# Shaping an antibody against a YhbY-family protein

The starting design is an antibody Fv that sits mainly along an acidic helix of its target, a YhbY-family RNA-binding protein from Gammaproteobacteria.

Target sequence: MLSKNQIRFLKAQAHHLHPVVLIGANGISEGVDREVNRALDSHELIKVKLGNIADDIQAEMIDHIAQTHHAEFVQKIGHIAVFYRRNAEQAKIVLPKD

Starting design: VH: QVQLQESGPGLVKPSETLSLTCTVSGFSVSLFSIHWVRQAPGKGLEWLGVIWGSGITHYNTPFTSRLTISVDTSKNQFSLKLSSVTAADTAVYYCARILERAFAHWGQGTLVTVSS VL: EIVLTQSPDFQSVTPKEKVTITCRASQSVSTYLHWYQQKPDQSPKLLIKHASTLESGIPSRFSGSGSGTDFTLTINSLEAEDAATYYCQQSRRQPWTFGQGTKLEIK

Antibody residues are marked HC (heavy chain) or LC (light chain), and unmarked residues belong to the target. Numbering is sequential along each chain.

The heavy chain's loops cover the helix's acids, Asp56, Glu60 and Asp63, along with Ile57, Met61, His64 and Thr68, and reach Ser29 in a neighboring loop. The light chain meets Gln67, Glu72 and Met1. All structures and outcomes here are computed, and no experiment supports them.

Each round mutates the baseline, the best design so far, and its mutations carry forward only if they improve on it.

## The acidic helix and its surroundings

What happens with HC W52L and HC R97K? HC Trp52 lies against Glu60, Met61 and His64, hydrogen-bonding to the histidine, while HC Arg97 forms a salt bridge with Asp56. The pair is predicted to diminish binding, and no reliable bound structure emerges. Lysine keeps the charge, but leucine lacks tryptophan's broad ring and hydrogen-bond donor, a plausible cost.

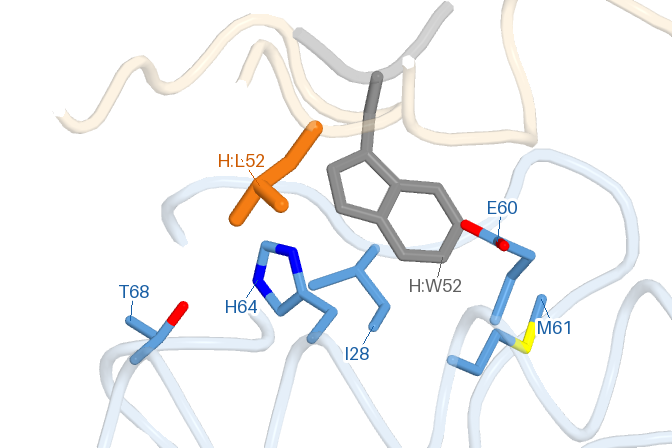
HC W52L near Glu60, Met61 and His64, with the old side chain gray, the new one orange and target residues blue. These views use one predicted model apiece and draw its polar contacts as dashes; the text goes by what most predictions agree on, which may be fewer bonds.

How do HC F32Y and HC L99H fare, given that HC Phe32 rests on Asp56, Ile57 and Glu60 and HC Leu99 only grazes Asp56? Predicted affinity is essentially unchanged, so the baseline stays. HC Tyr32 keeps only Ile57, while HC His99 settles against Asp56 and HC Ile56 gains Glu30. The gains and losses may cancel.

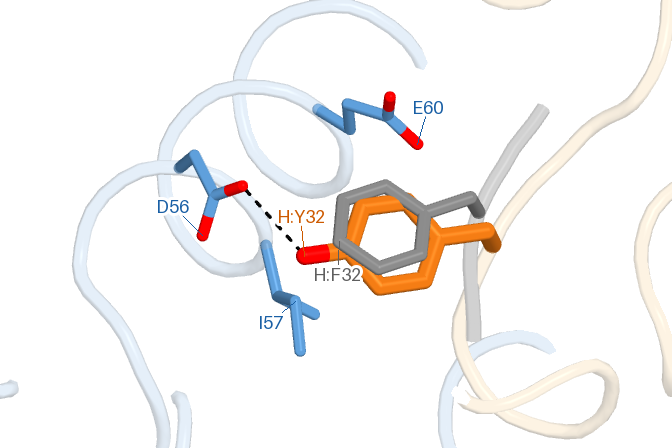
HC F32Y beside the target's Asp56, Ile57 and Glu60.

HC Arg97 and HC Arg101 form salt bridges with Asp56 and Asp63, respectively. What follows from HC R97N and HC R101G? Predicted affinity is lower, and the antibody cannot be placed with confidence. Removing positive charges probably weakens its attraction to this acidic helix.

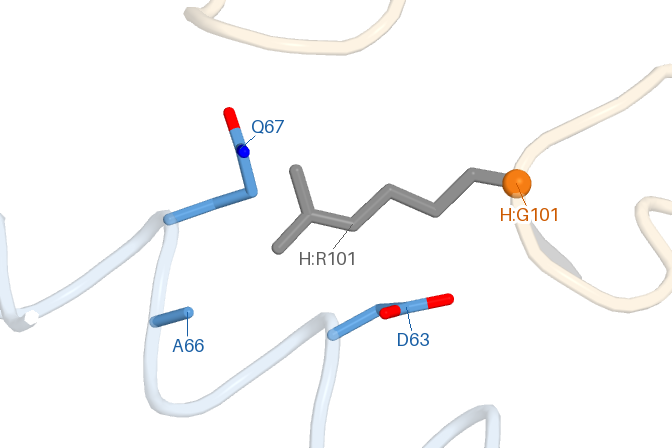
HC R101G overlaid on the baseline's pose, near Asp63, Ala66 and Gln67.

HC Ser33 hydrogen-bonds to Glu60 through both backbone and side chain, whereas HC Ser54 hardly reaches Ile28. What do HC S33G and HC S54R do? They are predicted to impair binding. The new contacts are uncertain, but glycine has no hydroxyl to offer Glu60, and arginine may crowd the target's loop.

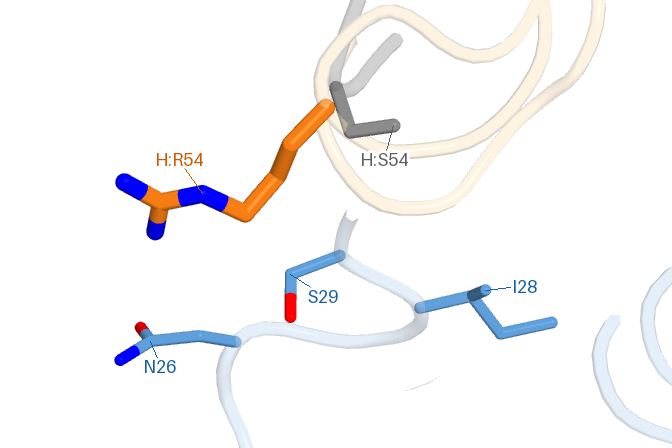
HC S54R beside the target's Asn26, Ile28 and Ser29.

What if the same serines, one bonded to Glu60 and one skimming Ile28, undergo HC S33M and HC S54N? This variant has lower predicted affinity and no dependable pose. Methionine cannot reproduce the hydroxyl's bond to Glu60, which may contribute.

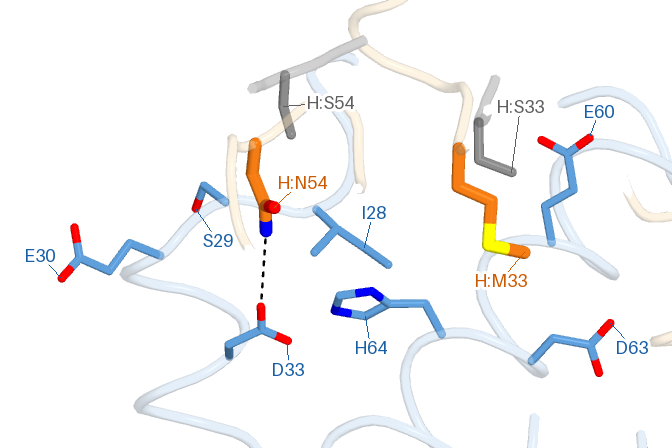
HC S54N and HC S33M with target residues including Ile28, Ser29 and Glu60.

HC His58 touches and hydrogen-bonds to Thr68, and HC Leu99 brushes Asp56. How does the interface take HC H58L and HC L99R? The mutations are predicted to diminish binding, leaving the pose unresolved. Leucine's side chain cannot bond to Thr68, and an extra charge near Asp56 apparently does not compensate.

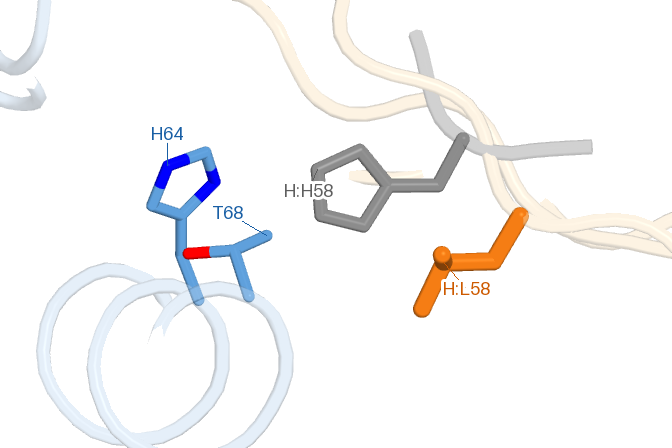
HC H58L beside the target's His64 and Thr68.

## The ends of the helix and the neighboring loop

What comes of HC F32R and HC I56V, where HC Phe32 lies on Asp56, Ile57 and Glu60, and HC Ile56 on Ser29 and His64? The pair is predicted to boost binding and becomes the baseline. HC Arg32 forms a salt bridge with Asp56 while keeping Ile57, and HC Val56 nestles against Ile28, Ser29 and Glu30. Charge pairing, a closer fit to the loop, or both could be responsible.

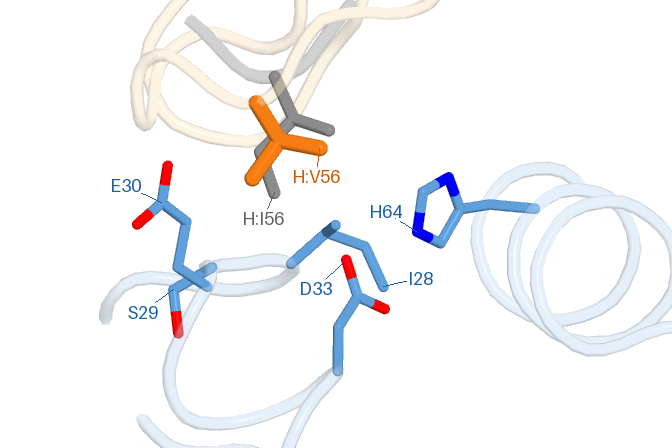
HC I56V with target residues including Ile28, Ser29, Glu30 and His64.

HC His58 still bonds to Thr68, while LC Gln94 now scarcely meets Gln67. What is the effect of HC H58Q and LC Q94L? Predicted affinity is higher, and both mutations carry forward. HC Gln58 preserves the contact and hydrogen bond with Thr68, and LC Leu94 rests against Gln67. The likely benefit is added packing without sacrificing the polar link.

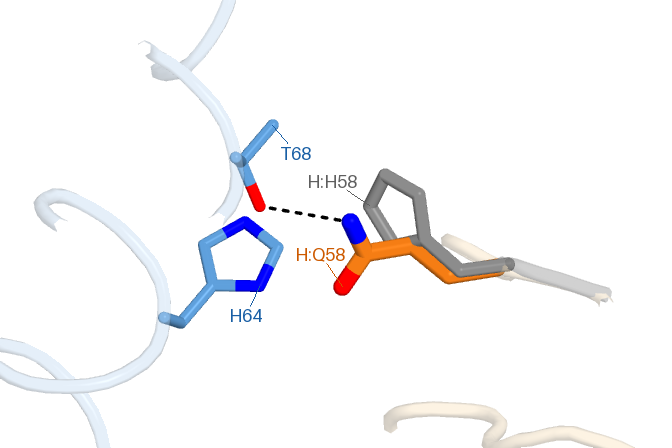
HC H58Q beside the target's His64 and Thr68.

## Around Glu60 and Gln67

HC Ser33 bonds to Glu60, and HC Trp52 now spans Ile28, Glu60, Met61 and His64. Where do HC S33R and HC W52Y lead? Predicted affinity is far lower. HC Arg33 gains a salt bridge with Asp63 but only leans on Glu60, and HC Tyr52 keeps just His64, hydrogen bond included. HC Val56 also loses Glu30, and HC Ile98 loses Glu60. The new charge pair seems a poor trade for the central bonds and packing.

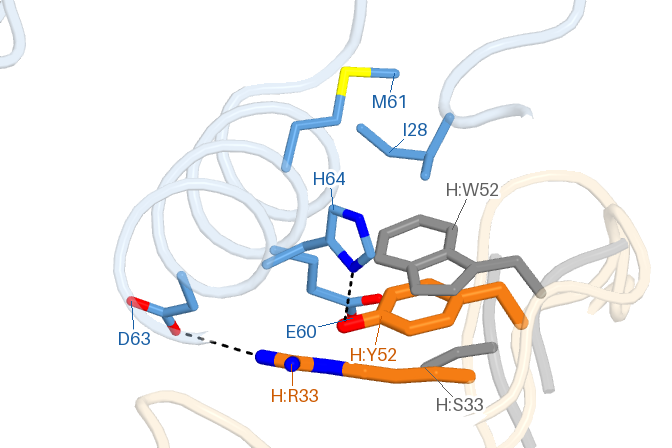
HC W52Y and HC S33R among Ile28, Glu60, Met61, Asp63 and His64.

What about HC S33V and LC L94A, replacing the serine bonded to Glu60 and the leucine against Gln67? This round is predicted to impair binding severely. Both new side chains make only glancing contact with those partners, and HC Gln58 loses its bond to Thr68. Valine's lack of a hydroxyl and alanine's short reach probably loosen both areas.

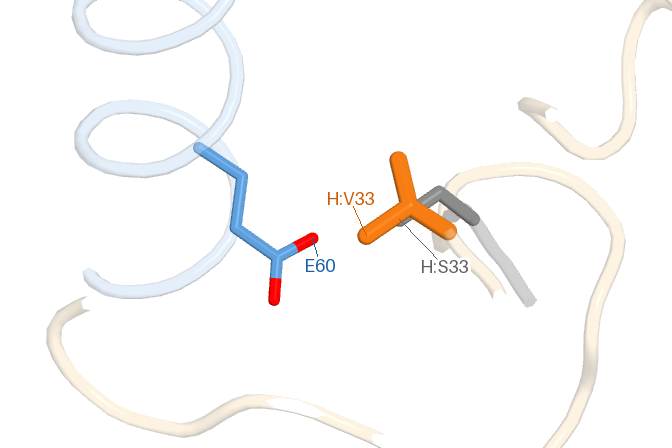
HC S33V beside the target's Glu60.

HC Arg32 pairs with Asp56 and touches Ile57, next to HC Ser33 on Glu60. How do HC R32I and HC S33K perform? They are predicted to diminish binding. HC Ile32 finds no lasting contact, and HC Lys33 touches Glu60 without a salt bridge. LC Ser91 gains a backbone hydrogen bond to Gln67, but HC Leu31 loses Ile57 and HC Ile98 loses Glu60. A positive charge apparently needs suitable geometry as well as a nearby acid.

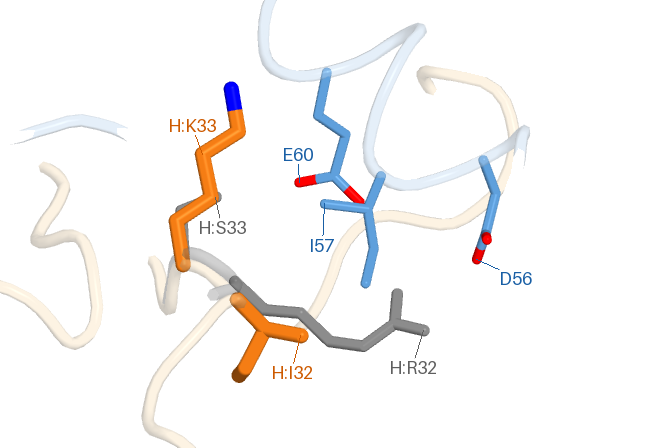
HC R32I and HC S33K near Asp56, Ile57 and Glu60.

With HC Ser33 bonded to Glu60 and LC Arg92 only brushing Met1 and Gln67, what do HC S33N and LC R92S bring? They are predicted to improve binding, making a new baseline. HC Asn33 hydrogen-bonds to Glu60, LC Ser92 grazes Gln67, and LC Ser91 gains a backbone bond to Gln67. Asparagine preserves polar pairing, while shedding arginine may let the light-chain loop settle, though their contributions cannot be separated.

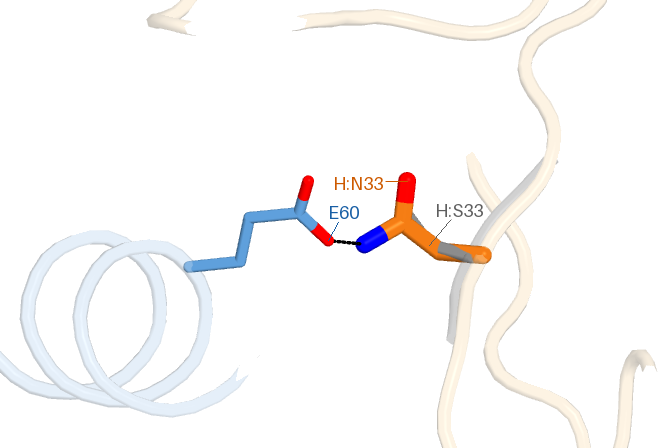
HC S33N beside the target's Glu60.

What happens when HC N33R and HC W52V replace that Glu60-bonded asparagine and the tryptophan covering Ile28, Glu60, Met61 and His64? Predicted affinity is much lower, with no trustworthy pose. Valine is probably too small to cover this surface, and arginine may be too long to bond as asparagine does.

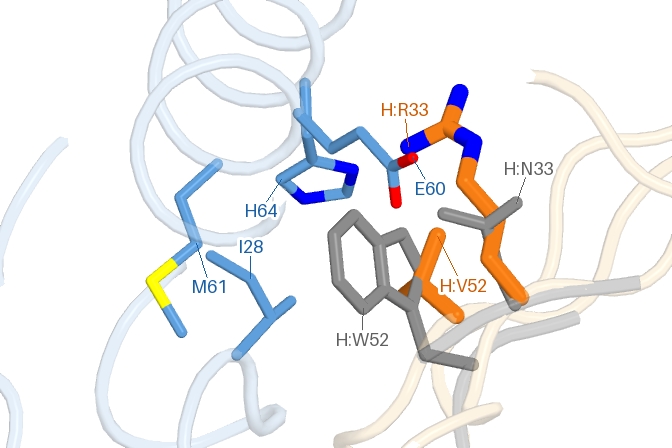
HC W52V and HC N33R overlaid on the baseline's pose, near Ile28, Glu60, Met61 and His64.

## Between Thr68 and the center

HC Gln58 bonds to Thr68, and LC Leu94 lies against Gln67. What does restoring the starting residues with HC Q58H and LC L94Q do? The reversal is predicted to impair binding. Yet HC His58 keeps the Thr68 interactions, and LC Gln94 both touches and hydrogen-bonds to Gln67. The contacts do not explain this result, although it agrees with the earlier round that makes the opposite swaps.

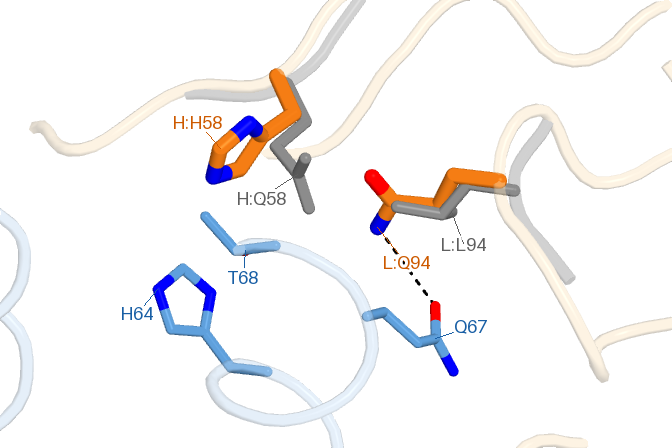
HC Q58H and LC L94Q near His64, Gln67 and Thr68.

HC Trp52 covers Ile28 and the middle of the helix, and HC Ser54 now hydrogen-bonds to Ile28's backbone. How do HC W52H and HC S54Q compare? They are predicted to diminish binding sharply. HC His52 holds no stable contact, HC Gln54 touches Asn26 instead, and HC Asn33 loses its Glu60 bond. A new hydrogen bond from LC Arg93 to His70 seems unable to offset the loosened center.

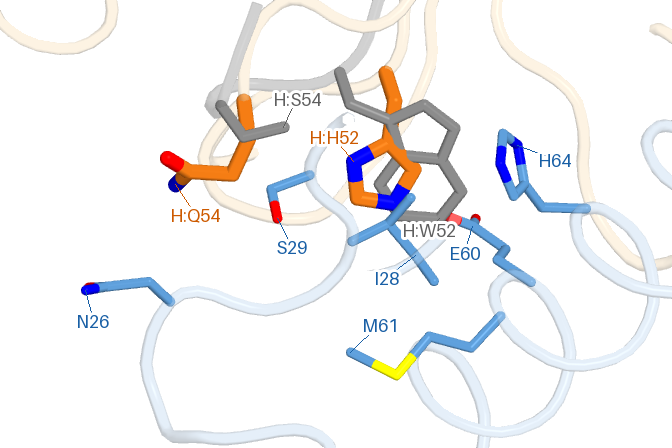
HC W52H and HC S54Q with target residues including Asn26, Ile28, Glu60 and His64.

What if HC N33S and HC Q58H return the residues bonded to Glu60 and Thr68 to their starting identities? The result is lower predicted affinity. HC Ser33 still bonds to Glu60, but HC His58 makes no persistent contact this time. Losing Thr68 is a plausible cause, though the serine may share responsibility.

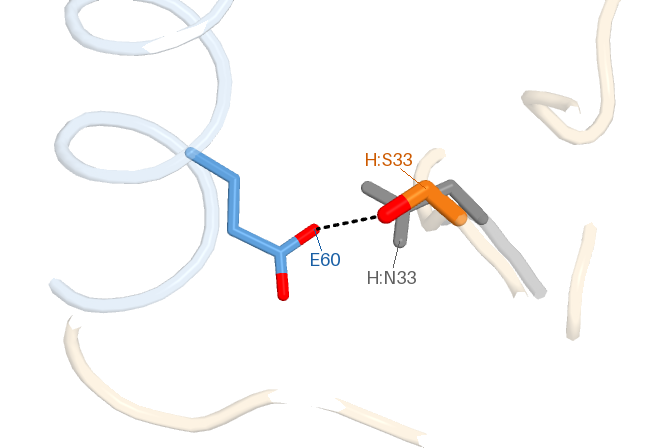
HC N33S beside the target's Glu60.

HC Asn33 bonds to Glu60 while HC Ile98 presses against it. What results from HC N33S and HC I98S? The pair is predicted to impair binding. HC Ser33 bonds to Glu60 through backbone and side chain, but HC Ser98 falls out of regular contact. This suggests that packing around the glutamate matters alongside hydrogen bonding.

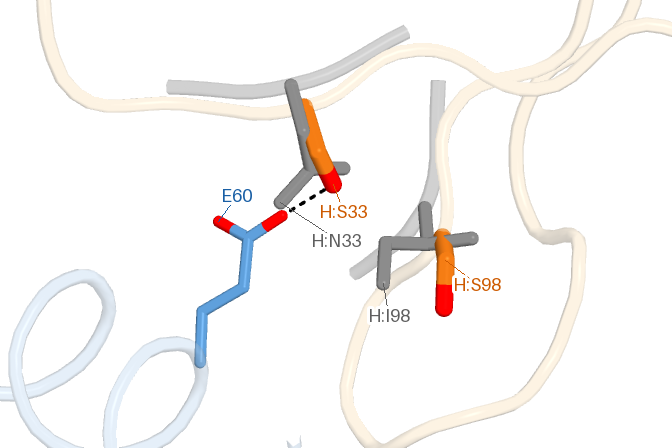
HC N33S and HC I98S around the target's Glu60.

How do HC W52S and HC Q58K fare in place of the tryptophan over Ile28, Glu60, Met61 and His64 and the glutamine bonded to Thr68? Predicted affinity is far lower, and the bound arrangement is uncertain. Serine presumably leaves a gap where the ring was, and lysine may suit Thr68 less well than a neutral amide.

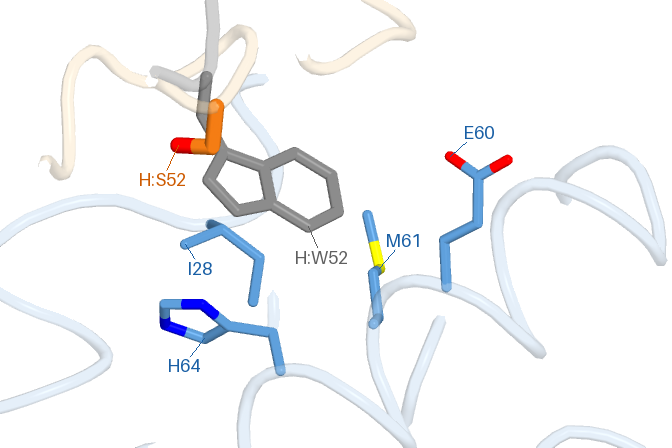
HC W52S overlaid on the baseline's pose, near Ile28, Glu60, Met61 and His64.

## The whole interface

The best design carries HC F32R, HC S33N, HC I56V, HC H58Q, LC R92S and LC Q94L. Its predicted affinity is far higher than the starting design's, with moderate confidence in the modelled interface.

Final design: VH: QVQLQESGPGLVKPSETLSLTCTVSGFSVSLRNIHWVRQAPGKGLEWLGVIWGSGVTQYNTPFTSRLTISVDTSKNQFSLKLSSVTAADTAVYYCARILERAFAHWGQGTLVTVSS VL: EIVLTQSPDFQSVTPKEKVTITCRASQSVSTYLHWYQQKPDQSPKLLIKHASTLESGIPSRFSGSGSGTDFTLTINSLEAEDAATYYCQQSSRLPWTFGQGTKLEIK

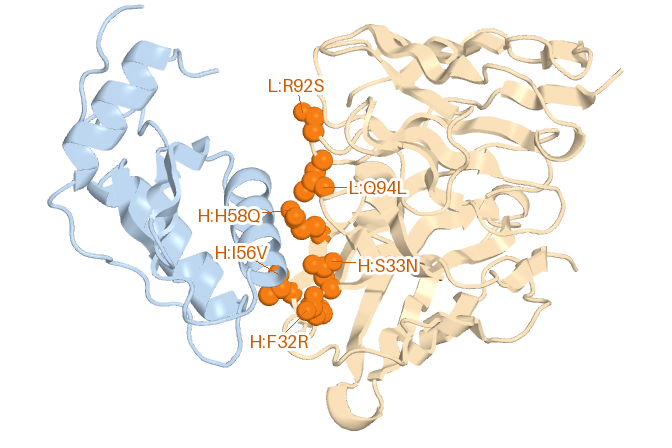
The final complex, with the target pale blue, the antibody pale orange and side chains that differ from the start as orange spheres.

The predictions favor a broad aromatic center, HC Trp52, beside a compact hydrogen-bonding partner for Glu60, HC Asn33, with nonpolar support from HC Ile98. On either side, they favor positive charges that reach the acids: HC Arg32 for Asp56 and HC Arg101 for Asp63. The small HC Ser54 and HC Val56 fit the Ile28 loop, the polar HC Gln58 meets Thr68, and the nonpolar LC Leu94 lies against Gln67.

Because the mutations come in pairs, each individual preference is an inference. Still, the predictions argue against shrinking HC Trp52, putting glycine, nonpolar or long charged residues at HC position 33, removing salt-bridging arginines, or trading central packing for a new bond at the edge.